# Design review of a nanobody against an Activator of Hsp90 ATPase-like protein

The target was an Activator of Hsp90 ATPase-like protein from Micromonosporaceae, and the sequence used may represent one domain of it.

Target sequence: MTSRGYEDSALPPIVRELVVPIGPTEAFDLFTAKIADWWPRGFTAGGDDLVAVVLEPRVGGRLYERERDGSEHGWGEVGIWEFAERVALSWTHALRTPGATLVDVSFGPDGSATDVRLEHSGWHADQTADHARFADDGGWTAVLEAYRAKAAG

Starting nanobody sequence: EVQLVESGGGLVQPGGSLRLSCAASGFTFSNAIFSWVRQAPGKGLEWIGRINMWGFEKYNPSLKSLVTISRDNSKNTLYLQMNSLRAEDTATYYCARLKDPDDINTEILDEEKFYWGQGTTVTVSS

Backbone model:
Amino acid sequence: MTSRGYEDSALPPIVRELVVPIGPTEAFDLFTAKIADWWPRGFTAGGDDLVAVVLEPRVGGRLYERERDGSEHGWGEVGIWEFAERVALSWTHALRTPGATLVDVSFGPDGSATDVRLEHSGWHADQTADHARFADDGGWTAVLEAYRAKAAG
Amino acid sequence: EVQLVESGGGLVQPGGSLRLSCAASGFTFSNAIFSWVRQAPGKGLEWIGRINMWGFEKYNPSLKSLVTISRDNSKNTLYLQMNSLRAEDTATYYCARLKDPDDINTEILDEEKFYWGQGTTVTVSS
């Protein structure tokens, strides 16, 4: 066996870090159980037809959206669930070139605040356009600003 | 200053195809939701479709088989591909950027919800 999945990626990980003014338990809960409260509708397949975004809180759990007509669009599957510390998912949402990637989010104490670090890795060489879109100002930066704004207020 | 400039309009024969472009400046293109809208002579605005930040498209059901919206974030450009054109597709075609990204119901064409381009005219005639 020589395959190690995303260790052979030709594109570098996308890393985003932010500090939110809530403790790690609350930051983790907001990111996971309350994802529908902050995830912007413009970054979903459904848009104005969206009725739910659900992250199932366990290894093997799904992250998905549900539309008004009952259809579902899978975003990923939980591979690591460490309450208040870390969640990692295989990730397929908004990839035009097939091939699952990895999104890994950690929550570290920073006094009464939390240092949140998101790493999106496991990119294949033929996913250059997808990688650029997530690395752009309209990618993770925009999505995580919605998270930060929700945490702040 | 937000600017949207359509181009690619002109005279085309029935059954033909045409691709319109919308060059955008003055804002972060990748953070925007865009619509294409048309207005036939003497008629109201007709929503064609929209494309969101991550490239998910929604279309007017009556036009879905005839049009494709795409975006190229590296060129700050929005596209409308039109196929199998008919005389009733004669119109001025506008690109529009939604002002409030949280108000994503673009089918309601309240003019104050969008920044508008000046339009490009397509005439379908023998």

The site consisted mostly of target loops: W39 and the stretch from R41 to D49, a segment bearing H93, A94 and R96, and the run from D136 to G139. Helices contributed R133, F134, A142 and V143, and a strand contributed W91. The starting nanobody met this surface with all three of its binding loops, CDR1, CDR2 and CDR3.

Every structure and binding outcome described here was computed, and none was measured. Each mutant carried one edit to the running best and was compared with it, beginning with the starting design.

1. Where K58S was made, the binder's predicted affinity slipped. In CDR2, K58 had formed salt bridges with the target's D48 and D49. The mutant could not be placed confidently on the target, but serine is short and neutral, so the loss of that charge pairing was a likely cause. The edit was dropped.

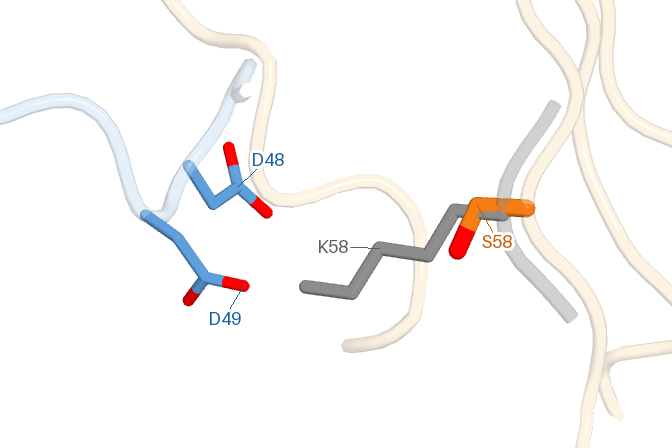
K58S is shown beside target D48 and D49, with the old side chain in gray, the new one in orange and target residues in blue. Here and below, any dashes link polar atoms that lie close in one sampled model; the discussion ignores those that don't recur across predictions.

2. K58M made predicted binding weaker. Methionine has much of lysine's length but no charge to offer the target's D48 and D49, and no reliable bound structure emerged. Together with the serine result, this suggested that the position needed a positive charge and that reach alone was insufficient. K58 stayed.

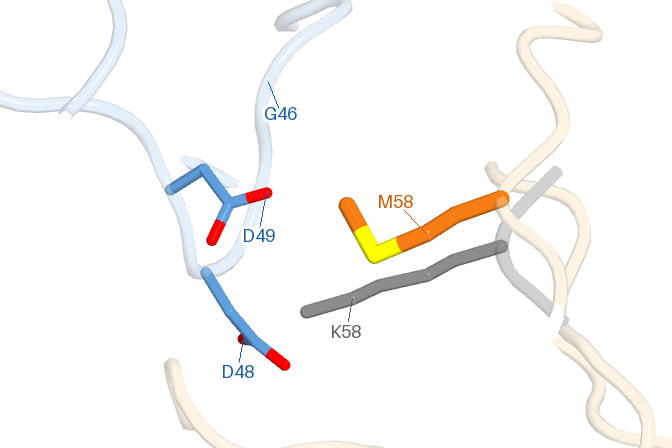
K58M is shown with target G46, D48 and D49.

3. Within the binder, the S30H edit decreased its computed affinity for the target. S30, in CDR1, had made a hydrogen bond to the target's D136. Histidine can also form hydrogen bonds, but its ring may not have fitted where a small hydroxyl did. The mutant's placement was too uncertain to confirm this, and it was set aside.

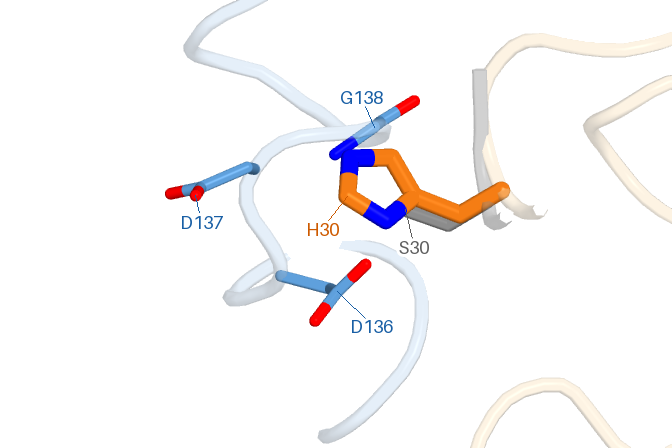
S30H is shown with target D136, D137 and G138.

4. S30R weakened modelled binding to the target. In principle, arginine could have replaced the serine's hydrogen bond to target D136 with a salt bridge, yet no dependable complex was predicted. Both larger residues had now fared worse, which suggested that size and geometry mattered more here than complementary charge. S30 was retained.

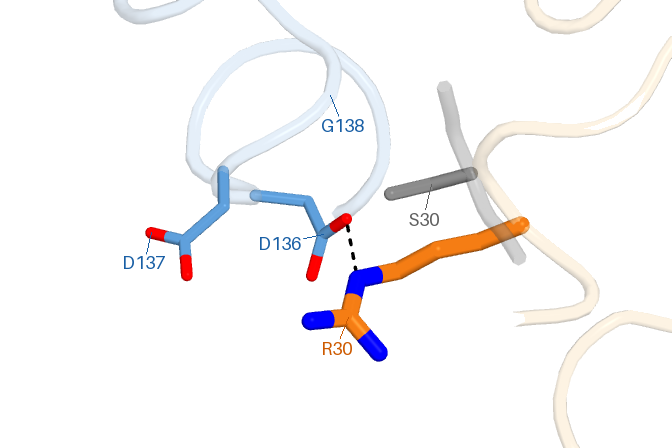
S30R is shown with target D136, D137 and G138.

5. For W54H, the predicted call was far worse. W54, in CDR2, had nestled among the target's W39, F43, H93, A94, R133, F134, G139 and V143. It also hydrogen-bonded to the backbone of target G138 and, through its own backbone, to target R96. The mutant's binding geometry was unresolved, but the smaller, more polar histidine probably filled this largely hydrophobic pocket poorly. The edit was discarded.

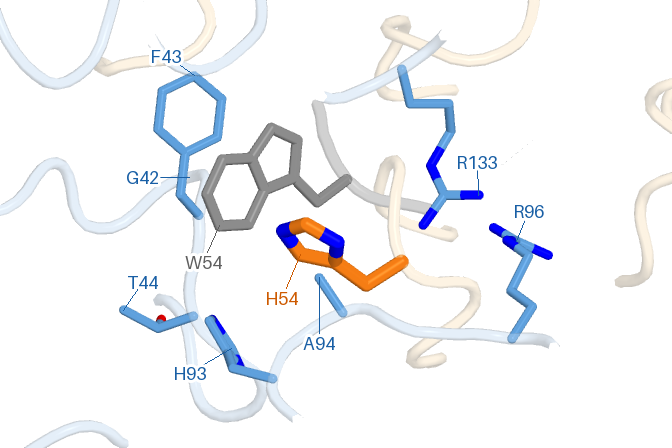
W54H is shown with target G42, F43, T44, H93, A94, R96 and R133.

6. With W54M in place, the binder was predicted to underperform the running best, and its position on the target was uncertain. The loss was less severe than with histidine, perhaps because methionine is hydrophobic and flexible. It still lacked tryptophan's broad ring system and a side-chain donor for the backbone of target G138. W54 was kept.

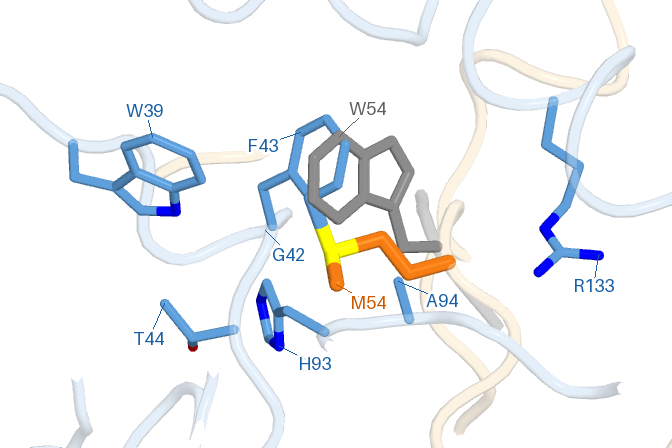
W54M is shown with target W39, G42, F43, T44, H93, A94 and R133.

7. Where F56R was made, the binder's expected affinity fell. F56, in CDR2, had rested against the target's T44, A45, H93 and A94. No trustworthy contacts could be assigned to the arginine. It plausibly gave up the ring's packing while bringing a positive charge near target R96, and the edit was not carried forward.

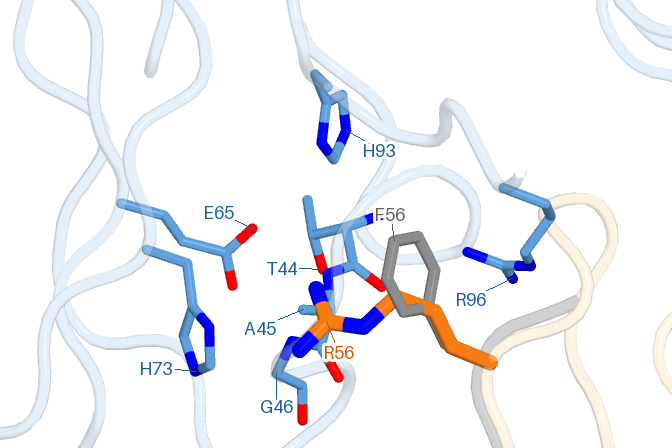
F56R is shown as an overlay with target T44, A45, G46, E65, H73, H93 and R96.

8. I104M made predicted binding about the same. In CDR3, I104 had lain against the target's R41 and D48, and methionine touched the same residues. One hydrophobic side chain apparently stood in for another of similar volume. The starting design remained the running best.

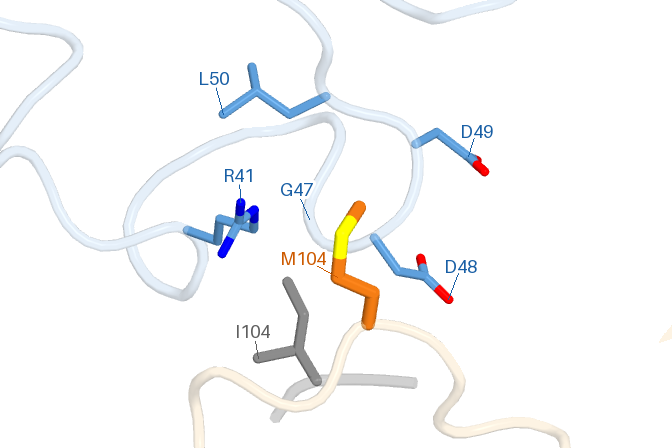
I104M is shown with target R41, G47, D48, D49 and L50.

9. Within the binder, the F56Y edit increased its predicted affinity for the target. Tyrosine preserved the ring's contacts with target T44, A45, H93 and A94, and added hydrogen bonds to H93 and the backbone of A94. The gain most likely came from a hydroxyl that found polar partners without disturbing the packing. This mutant became the running best.

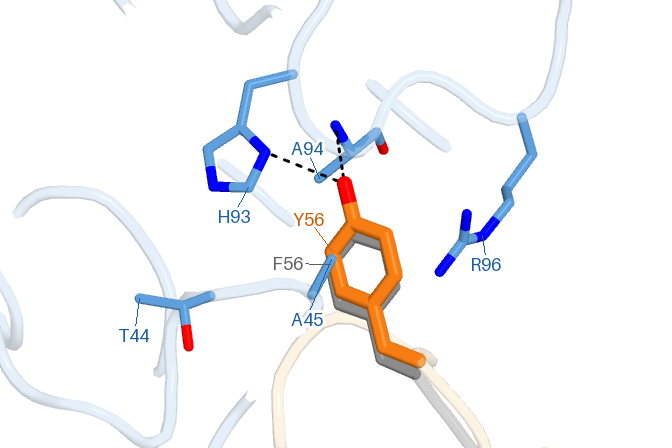
F56Y is shown with target T44, A45, H93, A94 and R96.

10. I104V strengthened computed binding to the target. In the running best, I104 only grazed the target's D48, whereas valine sat against R41, G47 and D48. Since methionine had brought no gain earlier, the shorter side chain may have let CDR3 settle closer to this target loop. I104V was carried forward alongside F56Y.

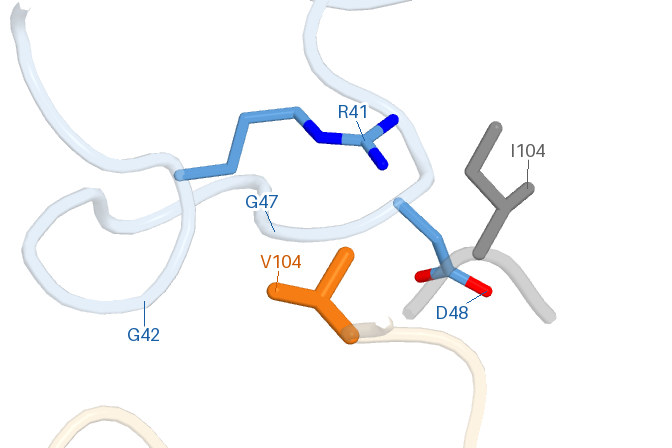
I104V is shown as an overlay with target R41, G42, G47 and D48.

11. For Y56T, the computed call was far worse, with no convincing bound arrangement. Threonine has a hydroxyl, but it was probably too short to reproduce tyrosine's hydrogen bonds to target H93 and A94 or to cover T44 and A45. The hydroxyl seemed to need the ring to position it. Y56 stayed.

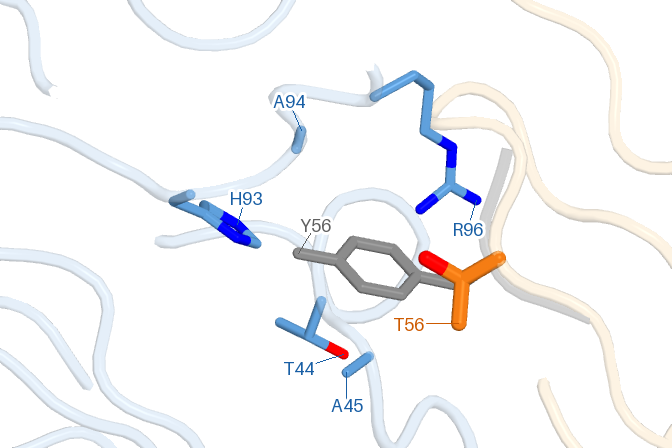
Y56T is shown as an overlay with target T44, A45, H93, A94 and R96.

12. With N31L in place, the binder was predicted to outbind the running best by a wide margin. N31, in CDR1, had hydrogen-bonded to the backbone of target G138, and leucine instead lay against that glycine. Elsewhere, the binder's V104 lost contact with target G47. Leucine may have suited the exposed glycine surface while costing less to remove from water than an amide, but the contacts alone did not explain so large a gain. N31L joined the running best.

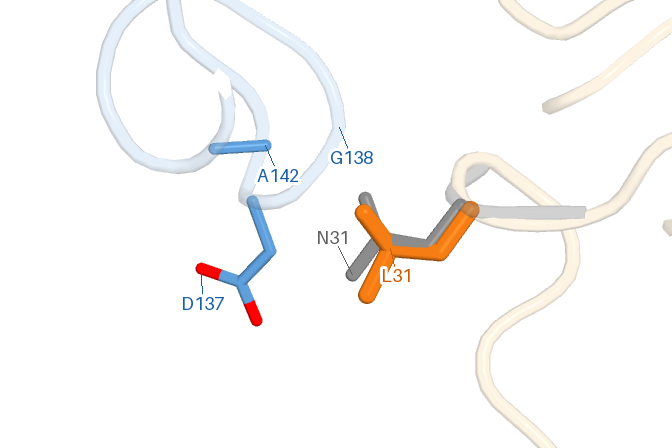
N31L is shown with target D137, G138 and A142.

13. Where L31Q was made, the binder's modelled affinity slipped. Glutamine gave up leucine's contact with target G138, touched D137 and A142, and hydrogen-bonded to the D137 backbone. The binder's S30 lost its hydrogen bond to target D136, while binder N73 gained one, and binder V104 touched target G47 again. The new contacts apparently did not compensate for losing the leucine, the S30 bond or both. L31 was retained.

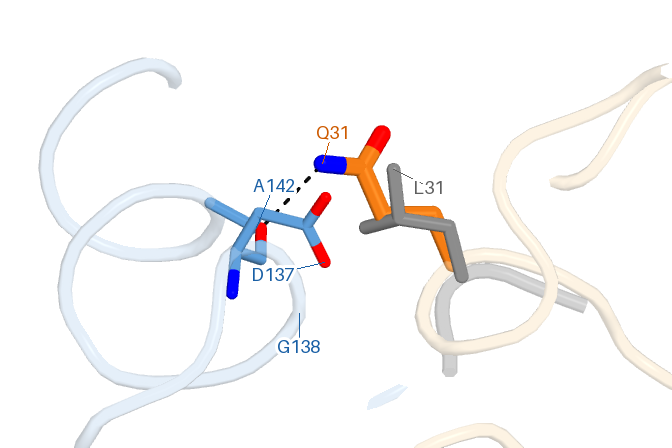
L31Q is shown with target D137, G138 and A142.

14. W54F made predicted binding far weaker and left the complex poorly defined. Phenylalanine is aromatic, but it offered less surface to the target pocket around W39, F43 and F134, and no ring donor for the G138 backbone. With the histidine and methionine results, this implied that neither aromatic nor hydrophobic character was enough. The edit was dropped.

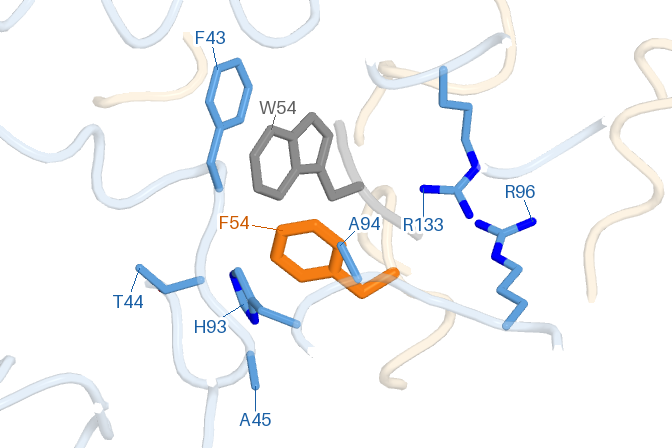
W54F is shown with target F43, T44, A45, H93, A94, R96 and R133.

15. Within the binder, the I33T edit greatly decreased its expected affinity for the target. I33, in CDR1, had only brushed the target's G42, and the mutant could not be positioned reliably. So slight a contact did not account for the loss. Isoleucine may have supported the shape of the binder's own loops, a job the smaller, polar threonine could do less well. I33 was kept.

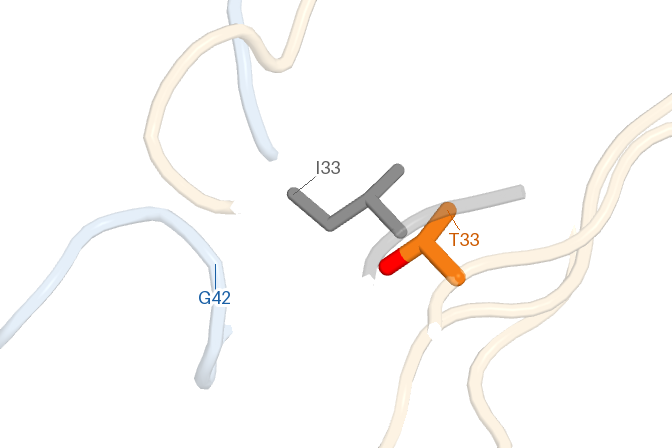
I33T is shown with target G42.

The best design overall was mutant 12, which carried N31L, F56Y and I104V. It was predicted to bind far better than the starting design, and its interface was modelled with confidence.

Final nanobody sequence: EVQLVESGGGLVQPGGSLRLSCAASGFTFSLAIFSWVRQAPGKGLEWIGRINMWGYEKYNPSLKSLVTISRDNSKNTLYLQMNSLRAEDTATYYCARLKDPDDVNTEILDEEKFYWGQGTTVTVSS

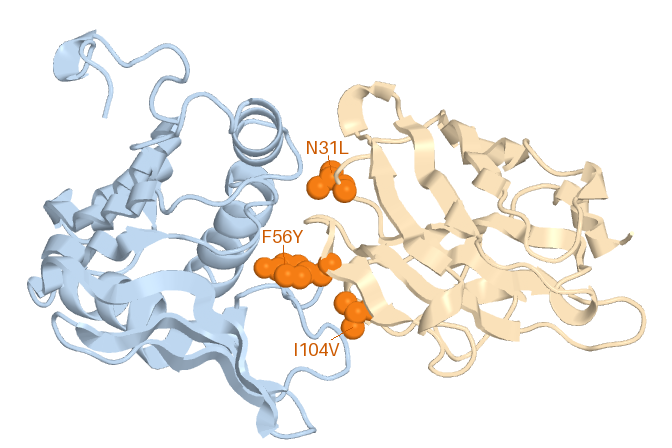
The final complex is shown with the target in pale blue, the binder in pale orange and the side chains changed by N31L, F56Y and I104V as orange spheres.

For this target, the predictions favored an interface carried by CDR2. That meant tryptophan at binder position 54 to fill the hydrophobic pocket, tyrosine at 56 to combine packing with hydrogen bonds to target H93 and A94, and lysine at 58 to pair with target D48 and D49. The binder's N52, M53, G55 and E57 also contacted the target in the final model, but were never varied.

Around that core, the predictions favored a small serine at binder position 30 facing target D136, a nonpolar leucine at 31 against target G138, isoleucine at 33 and a compact valine at 104. They argued against shrinking the side chain at 54, removing the ring at 56, neutralizing 58, adding bulk at 30, placing a polar amide at 31, or treating 33 as free to change because it made so little contact.